# Nanobody substitutions against ribosomal RNA small subunit methyltransferase G

The target is ribosomal RNA small subunit methyltransferase G from Acidothermus cellulolyticus.

Target sequence: MNVGSNEEAETLRHLFGVRWPLVVRYVEWLSTAGLERGLIGPAEVDRLWERHIANCAALAPLIPVDQRVIDVGSGAGLPGIVLALARPDLEVLLIEAMSRRTAFLREVVADLGLRDVTVENSRAENVACTAPVVTARAVAPLPRLVKNVAHLLEPGGVLLALKGARVWQEVHAAEHLLAKLGYQPGVEVLTVRAVAGQLTVQRDADASNDRRWATVVRVIKQ

Starting nanobody, numbered sequentially along its chain: QVQLVESGGGLVQAGGSLRLSCAASGSISGLYYMGWYRQAPGKQREVVATSFNGIILEYADSVKGRFTISRDNDKNTVDLQMNNLKPEDTADYYCRALTFTINEKSNKYWGQGTQVTVSS

Predicted structure:
Amino acid sequence: MNVGSNEEAETLRHLFGVRWPLVVRYVEWLSTAGLERGLIGPAEVDRLWERHIANCAALAPLIPVDQRVIDVGSGAGLPGIVLALARPDLEVLLIEAMSRRTAFLREVVADLGLRDVTVENSRAENVACTAPVVTARAVAPLPRLVKNVAHLLEPGGVLLALKGARVWQEVHAAEHLLAKLGYQPGVEVLTVRAVAGQLTVQRDADASNDRRWATVVRVIKQ
Amino acid sequence: QVQLVESGGGLVQAGGSLRLSCAASGSISGLYYMGWYRQAPGKQREVVATSFNGIILEYADSVKGRFTISRDNDKNTVDLQMNNLKPEDTADYYCRALTFTINEKSNKYWGQGTQVTVSS
Repeated sequence: MNVGSNEEAETLRHLFGVRWPLVVRYVEWLSTAGLERGLIGPAEVDRLWERHIANCAALAPLIPVDQRVIDVGSGAGLPGIVLALARPDLEVLLIEAMSRRTAFLREVVADLGLRDVTVENSRAENVACTAPVVTARAVAPLPRLVKNVAHLLEPGGVLLALKGARVWQEVHAAEHLLAKLGYQPGVEVLTVRAVAGQLTVQRDADASNDRRWATVVRVIKQ
Repeated sequence: QVQLVESGGGLVQAGGSLRLSCAASGSISGLYYMGWYRQAPGKQREVVATSFNGIILEYADSVKGRFTISRDNDKNTVDLQMNNLKPEDTADYYCRALTFTINEKSNKYWGQGTQVTVSS
């Protein structure tokens, strides 16, 4: 397992606790069937723990206890399955438009015994239900993402989107759309790091230290 | 089967401090969450502070900077240190625990509660 320092690897393992064996099994699914079926690229296999498991787990401290979560464009189950493993109190709906990907998701969910995870083969635009939390990773640039998922959010609900180096460009491009789409003004950019054996959340544009697990955009629906 | 026992509630003047404690016993091997909720008269029960294995700590906005959740792994207790108490903190405080076993949903447990009254 290569997720950074030995301390960070320990924090990740302790986050999952007694469910750590299920995480190891999920990584095996990703590196075998996920690769074979084209859900994970060959270049990603060497970085599954850092790029996928730790990155997706960084959403866990941002979700209140017992929430329902819709994971849009779930793909190979990232972040949705990682969240379900870290947070068994959550009820998670995985939305994925491609039948080949939903077949993979259903097999993984069954093998891991994730009874609180449901898979829906649909485009996000066609889903009628709502949730207090919507998650996304690598689905769309923020301007398009906020348009496509606005109807999935309950009033007061939050969109949590995992983003990369272009996060501020995407925030700039999306800000003028928020009011007309029914979002509260403003977009938060959050950094999640492992510090002293805990996951800490920081609003920080000054993050030169790249030991962060994730950068997360948070947008709140009115 | 998990049993939760709260202690430390009582009457305190505004600006004062109290420390609540919750001890978990029984079938606790799959215990991954302990936290504190409160319910004021006429209001819905709300989360105050949560600890997921000591790795993730969460606080209600109304208590940040004043309350601290901590966990003693040796004794399977979770404490809530409450500083700079306000009349608005008056409520029944409940300990909650969640356990997980592979292939089953989380089991949810509540304590019986301890009353905190903050006088002005």

All structures here are model-generated, and all effects on binding are predicted from them rather than measured.

## Trial 1

How does Y33R/R96K, in the binder's CDR1 and CDR3 loops, compare with the starting design?

Result: It ranks far lower. Originally, binder Tyr33 rests against target Val65, and binder Arg96 forms a salt bridge with target Asp66. The variant has no reliable pose. Placing a charge beside the nonpolar valine may be costly, but neither substitution is tested alone.

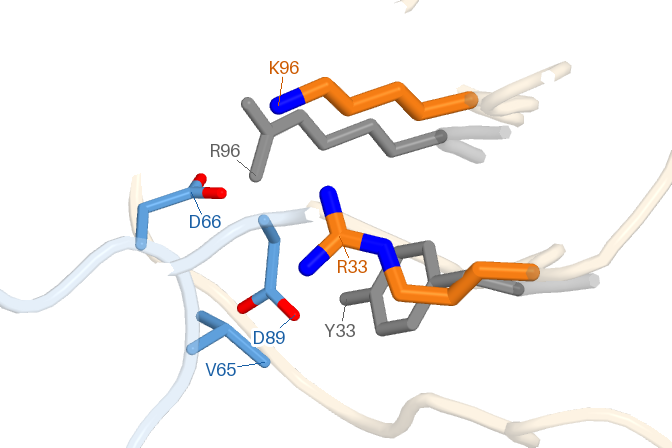
Y33R/R96K near target Val65, Asp66 and Asp89, with old side chains gray, new ones orange and target residues blue. Dashes in these pictures mark polar contacts in a single prediction; the text goes by what most predictions agree on, which may be fewer bonds.

## Trial 2

What happens with I55N/K108H, in CDR2 and CDR3?

Result: The pair is predicted to weaken binding. Binder Ile55 lies against target Thr11, His14 and Leu15, and shares a backbone hydrogen bond with Leu199. Asn55 still bonds to Leu199 but leaves those helix residues, plausibly because it is too polar. The pose shifts, and binder His108 loses the lysine's marginal contact with target Asp66.

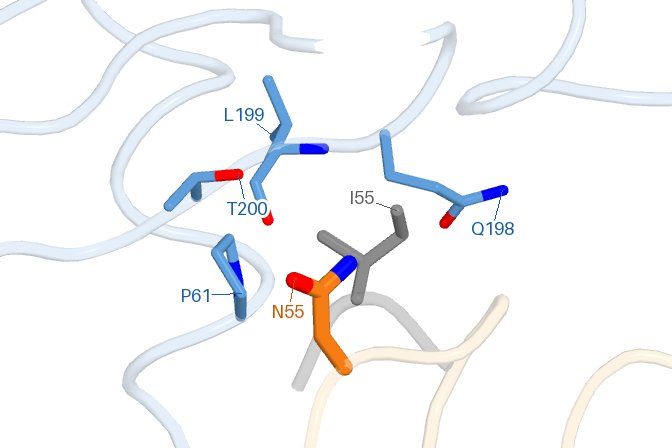
I55N near target Pro61, Gln198 and Leu199, with the old binder laid onto the new pose.

## Trial 3

How does I55L/S106K, in the same loops, fare?

Result: It underperforms in silico. Binder Lys106 gains a salt bridge with target Asp116 and a hydrogen bond to the backbone of Pro88, which serine only grazes. Binder Leu55, however, loses target Thr11 and the Leu199 backbone bond. Isoleucine's shape may therefore matter alongside its hydrophobicity.

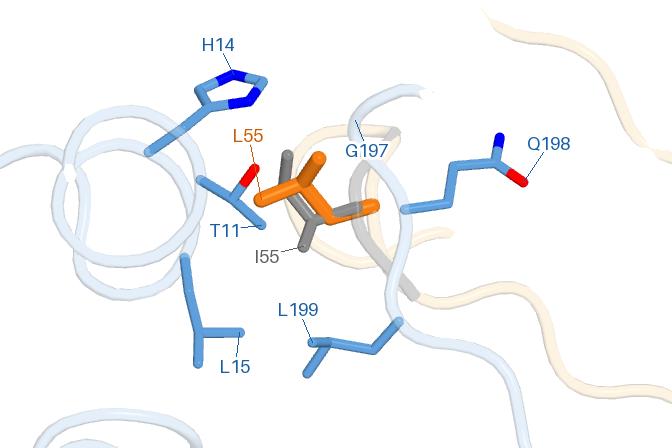
I55L beside target Thr11, His14, Leu15 and Leu199.

## Trial 4

What does Y33T/R96P do?

Result: The ranking is essentially unchanged, and the starting design remains the current lead. Neither new residue holds a target contact, so the tyrosine's packing and the arginine's salt bridge disappear. Gains elsewhere may compensate: binder Thr50 meets target Val65, binder Asn53 bonds to the target's Leu15 backbone, and binder Ile55 presses against target Leu199.

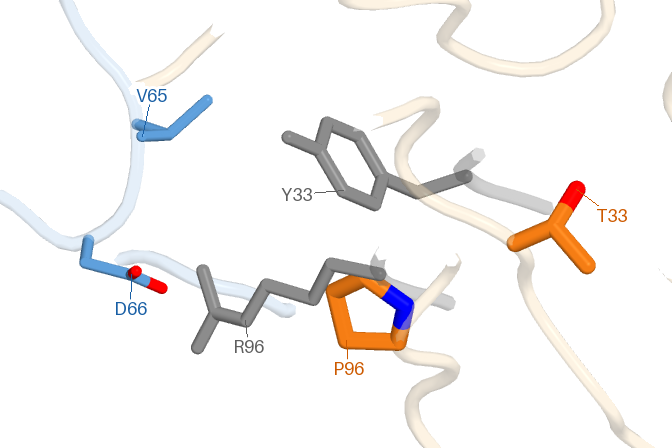
Y33T/R96P with target Val65 and Asp66.

## Trial 5

Where does F52K/G54L, entirely within CDR2, rank?

Result: Much lower than the current lead. Binder Phe52 ordinarily lies against target Val65 and Arg87, while binder Gly54 skims target Gly197 and Gln198. The model cannot place the variant with confidence. Lysine may repel Arg87, and leucine may crowd a spot suited to glycine.

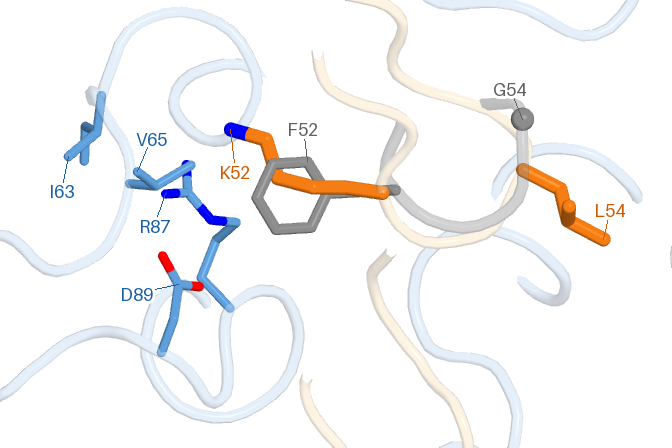
F52K/G54L with target Ile63, Val65, Arg87 and Asp89.

## Trial 6

What follows from Y33W/I55W, which puts tryptophan in CDR1 and CDR2?

Result: By the model, this variant is far less likely to bind. No dependable pose shows whether the rings can take over at target Val65 and Leu15. Tryptophan may be too bulky for binder Ile55's place between target Leu15 and Leu199.

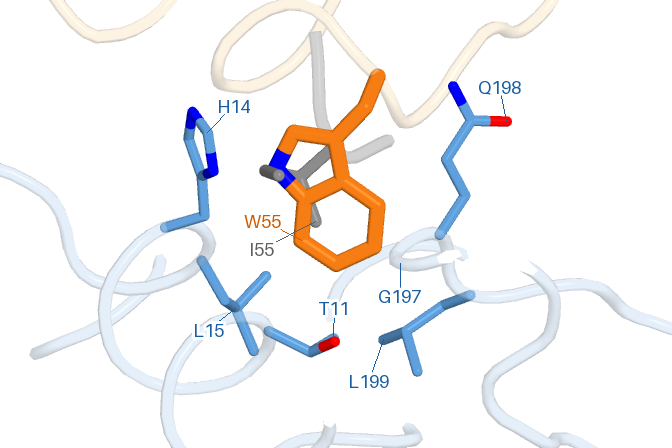
I55W among target Thr11, His14, Leu15 and Leu199.

## Trial 7

How does Y32I/E104R, in CDR1 and CDR3, affect the complex?

Result: It is predicted to destabilize the complex severely, leaving the pose uncertain. In the current lead, binder Tyr32 covers target Pro88 and hydrogen-bonds to the Asp89 backbone. Isoleucine has neither ring nor hydroxyl. Binder Glu104 sits just within reach of target Arg115, so reversing its charge could also hurt.

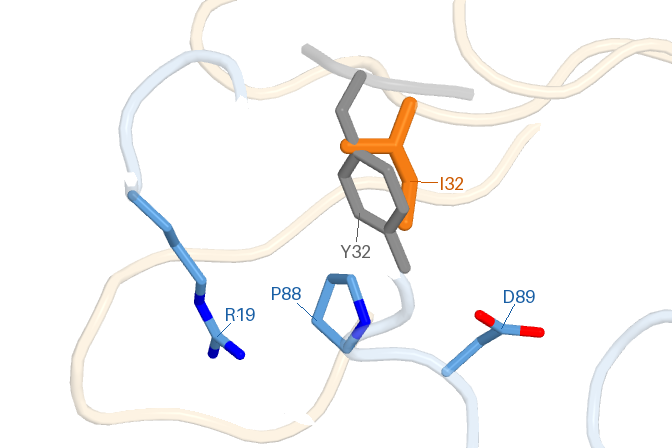
Y32I near target Arg19, Pro88 and Asp89.

## Trial 8

What is the effect of Y32L/G54R, in CDR1 and CDR2?

Result: The design ranks far lower and finds no convincing pose. Leucine cannot supply binder Tyr32's aromatic face or hydroxyl beside target Pro88 and Asp89. Arginine at binder position 54 adds bulk and removes glycine's backbone freedom. Either could account for the drop.

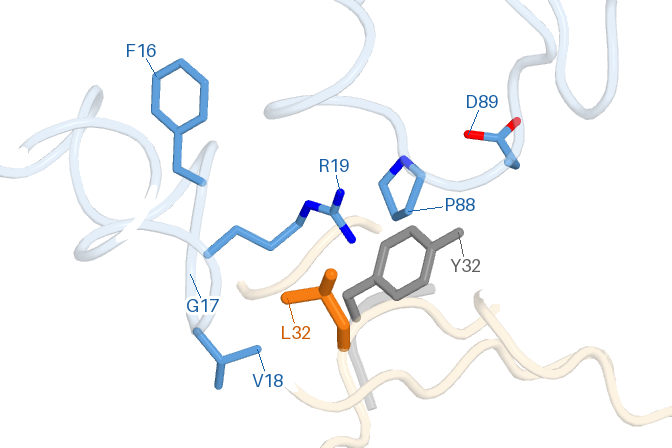
Y32L with target Val18, Arg19, Pro88 and Asp89.

## Trial 9

How does the CDR3 pair R96Y/N103S perform?

Result: It underperforms badly in silico. In the current lead, binder Arg96 pairs with target Asp66, and the backbone of binder Asn103 bonds to target Arg115. The variant has no trustworthy pose, and these contacts do not explain the size of the loss, since Trial 4 tolerates removing the same salt bridge.

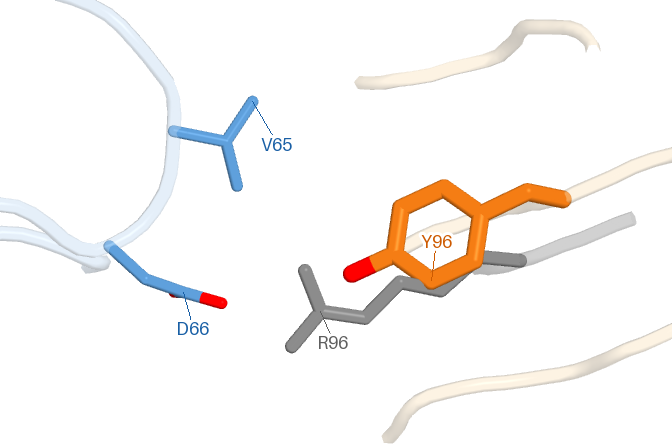
R96Y beside target Val65 and Asp66.

## Trial 10

What does the model make of F52N/E58G, in CDR2?

Result: Binding is predicted to weaken sharply, with no settled pose. Asparagine is probably too small and polar to replace the binder's phenyl ring against target Val65 and Arg87. Binder Glu58 only brushes that region, although glycine there could loosen the binder's backbone.

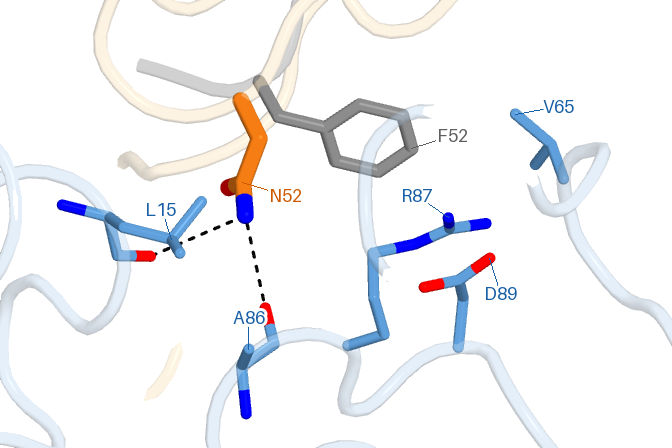
F52N near target Leu15, Val65 and Arg87.

## Trial 11

How does another CDR2 pair, F52E/I55F, compare?

Result: It ranks much lower, and its placement is unresolved. Glutamate could in principle pair with target Arg87, but it gives up the nonpolar surface against Val65. Phenylalanine may fit poorly where binder Ile55 meets target His14 and Leu15. The starting design is still the current lead.

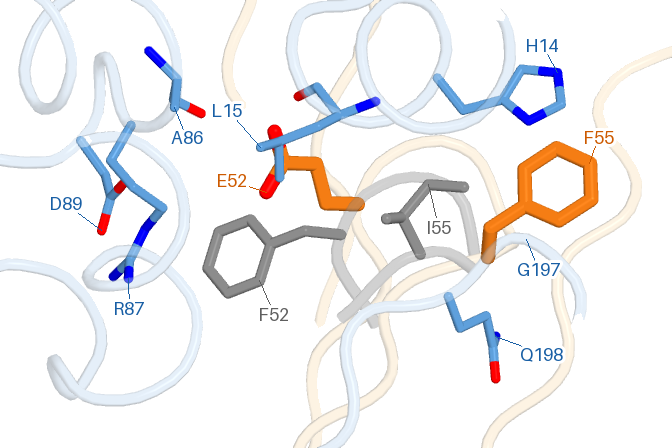
F52E/I55F with target His14, Leu15, Arg87 and Gln198.

## Trial 12

What comes of I56F/F100N, in CDR2 and CDR3?

Result: The pair ranks higher and is carried forward. Binder Phe56 retains isoleucine's contacts with target Leu15, Ala60 and Pro61, though not Leu199, and may fill this hydrophobic patch better. Binder Asn100 keeps target Pro88 but gives up Val18 and Arg19. The backbone of binder Gly54 also gains a hydrogen bond to target Gln198. Neither substitution can be credited alone.

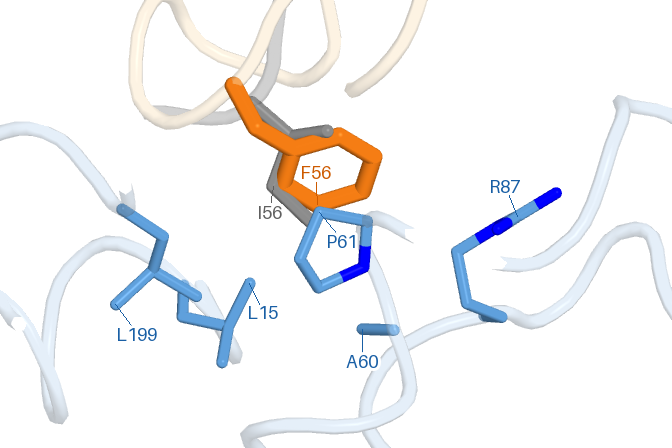
I56F with target Leu15, Ala60, Pro61 and Leu199.

## Trial 13

How does the current lead respond to L57E/K108R, in CDR2 and CDR3?

Result: These substitutions are predicted to strengthen binding, and both are kept. Binder Leu57 has no lasting target contact by this stage, whereas Glu57 hydrogen-bonds to target Gln198. Binder Arg108 turns lysine's glancing approach to target Asp66 into a salt bridge, perhaps through its longer reach. Both new polar contacts may contribute.

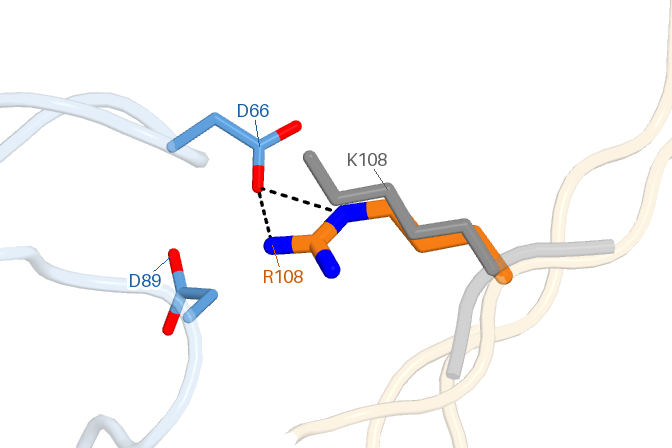
K108R beside target Asp66 and Asp89.

## Trial 14

What happens with F56I/I102Y, which restores isoleucine in CDR2 and adds a ring in CDR3?

Result: It ranks far below the current lead. There, binder Phe56 now reaches target Leu199 as well as Leu15, Ala60 and Pro61. Ile56 misses Leu199, and neighboring binder Ile55 stops packing against it too. Binder Tyr102 keeps target Leu22 and adds Pro21. The drop fits a preference for Phe56, although the tyrosine could also be responsible.

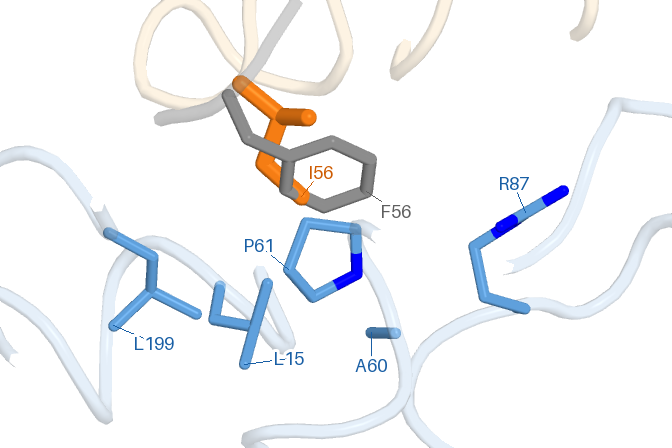
F56I with target Leu15, Ala60, Pro61 and Leu199.

## Trial 15

How does R96K/N103E, in CDR3, fare?

Result: It outperforms the current lead in silico and replaces it. Binder Lys96 preserves the salt bridge to target Asp66, and binder Glu103 the backbone bond to target Arg115. The gain may arise nearby: binder Tyr33 now bonds to Asp66, while binder Tyr32 meets target Arg87 and moves its hydrogen bond from the Asp89 backbone to that of Ala86. Binder Lys105, however, loses target Arg115 and Asp116. R96K also appears in Trial 1, so its outcome seems to depend on the surrounding sequence.

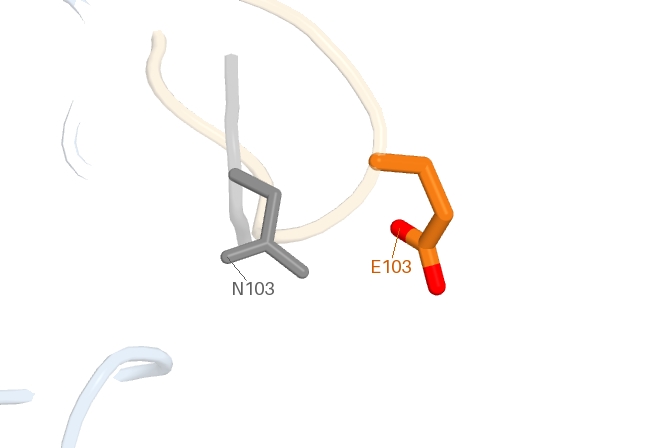
N103E, with the old binder laid onto the new pose and no target residue close enough to draw.

## What the predictions favor

The best design carries I56F/L57E/R96K/F100N/N103E/K108R, ranks far higher than the start and has a confidently predicted interface.

Final sequence: QVQLVESGGGLVQAGGSLRLSCAASGSISGLYYMGWYRQAPGKQREVVATSFNGIFEEYADSVKGRFTISRDNDKNTVDLQMNNLKPEDTADYYCKALTNTIEEKSNRYWGQGTQVTVSS

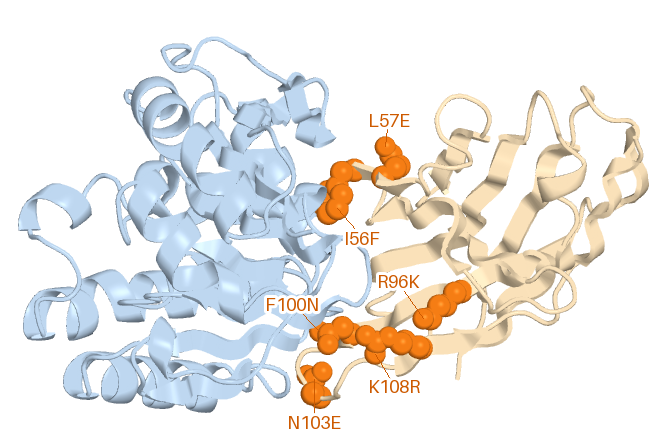
The final complex, with the target pale blue, the binder pale orange and side chains that differ from the start as orange spheres.

Because substitutions come in pairs, preferences at single positions are inferences. The predictions favor a hydrophobic CDR2: an aromatic Phe52 against target Val65 and Arg87, a beta-branched Ile55 against target His14 and Leu15, and Phe56 against target Leu15, Ala60 and Pro61. The backbones of binder Gly54 and Ile55 bond to the target strand at Gln198 and Leu199.

Around this core, the model favors binder Tyr32 against target Pro88, a hydrogen-bonding Glu57 beside target Gln198, and a small polar Asn100 near target Arg19. Target Asp66 is met by binder Tyr33 and the positive Lys96 and Arg108, although positions 33 and 96 tolerate some change.

The predictions argue against polar or charged residues at binder position 52, bulk at 54, aliphatic replacements for Tyr32, and exchanging Ile55, even for leucine. Extra contacts at the rim are best sought with the CDR2 packing intact.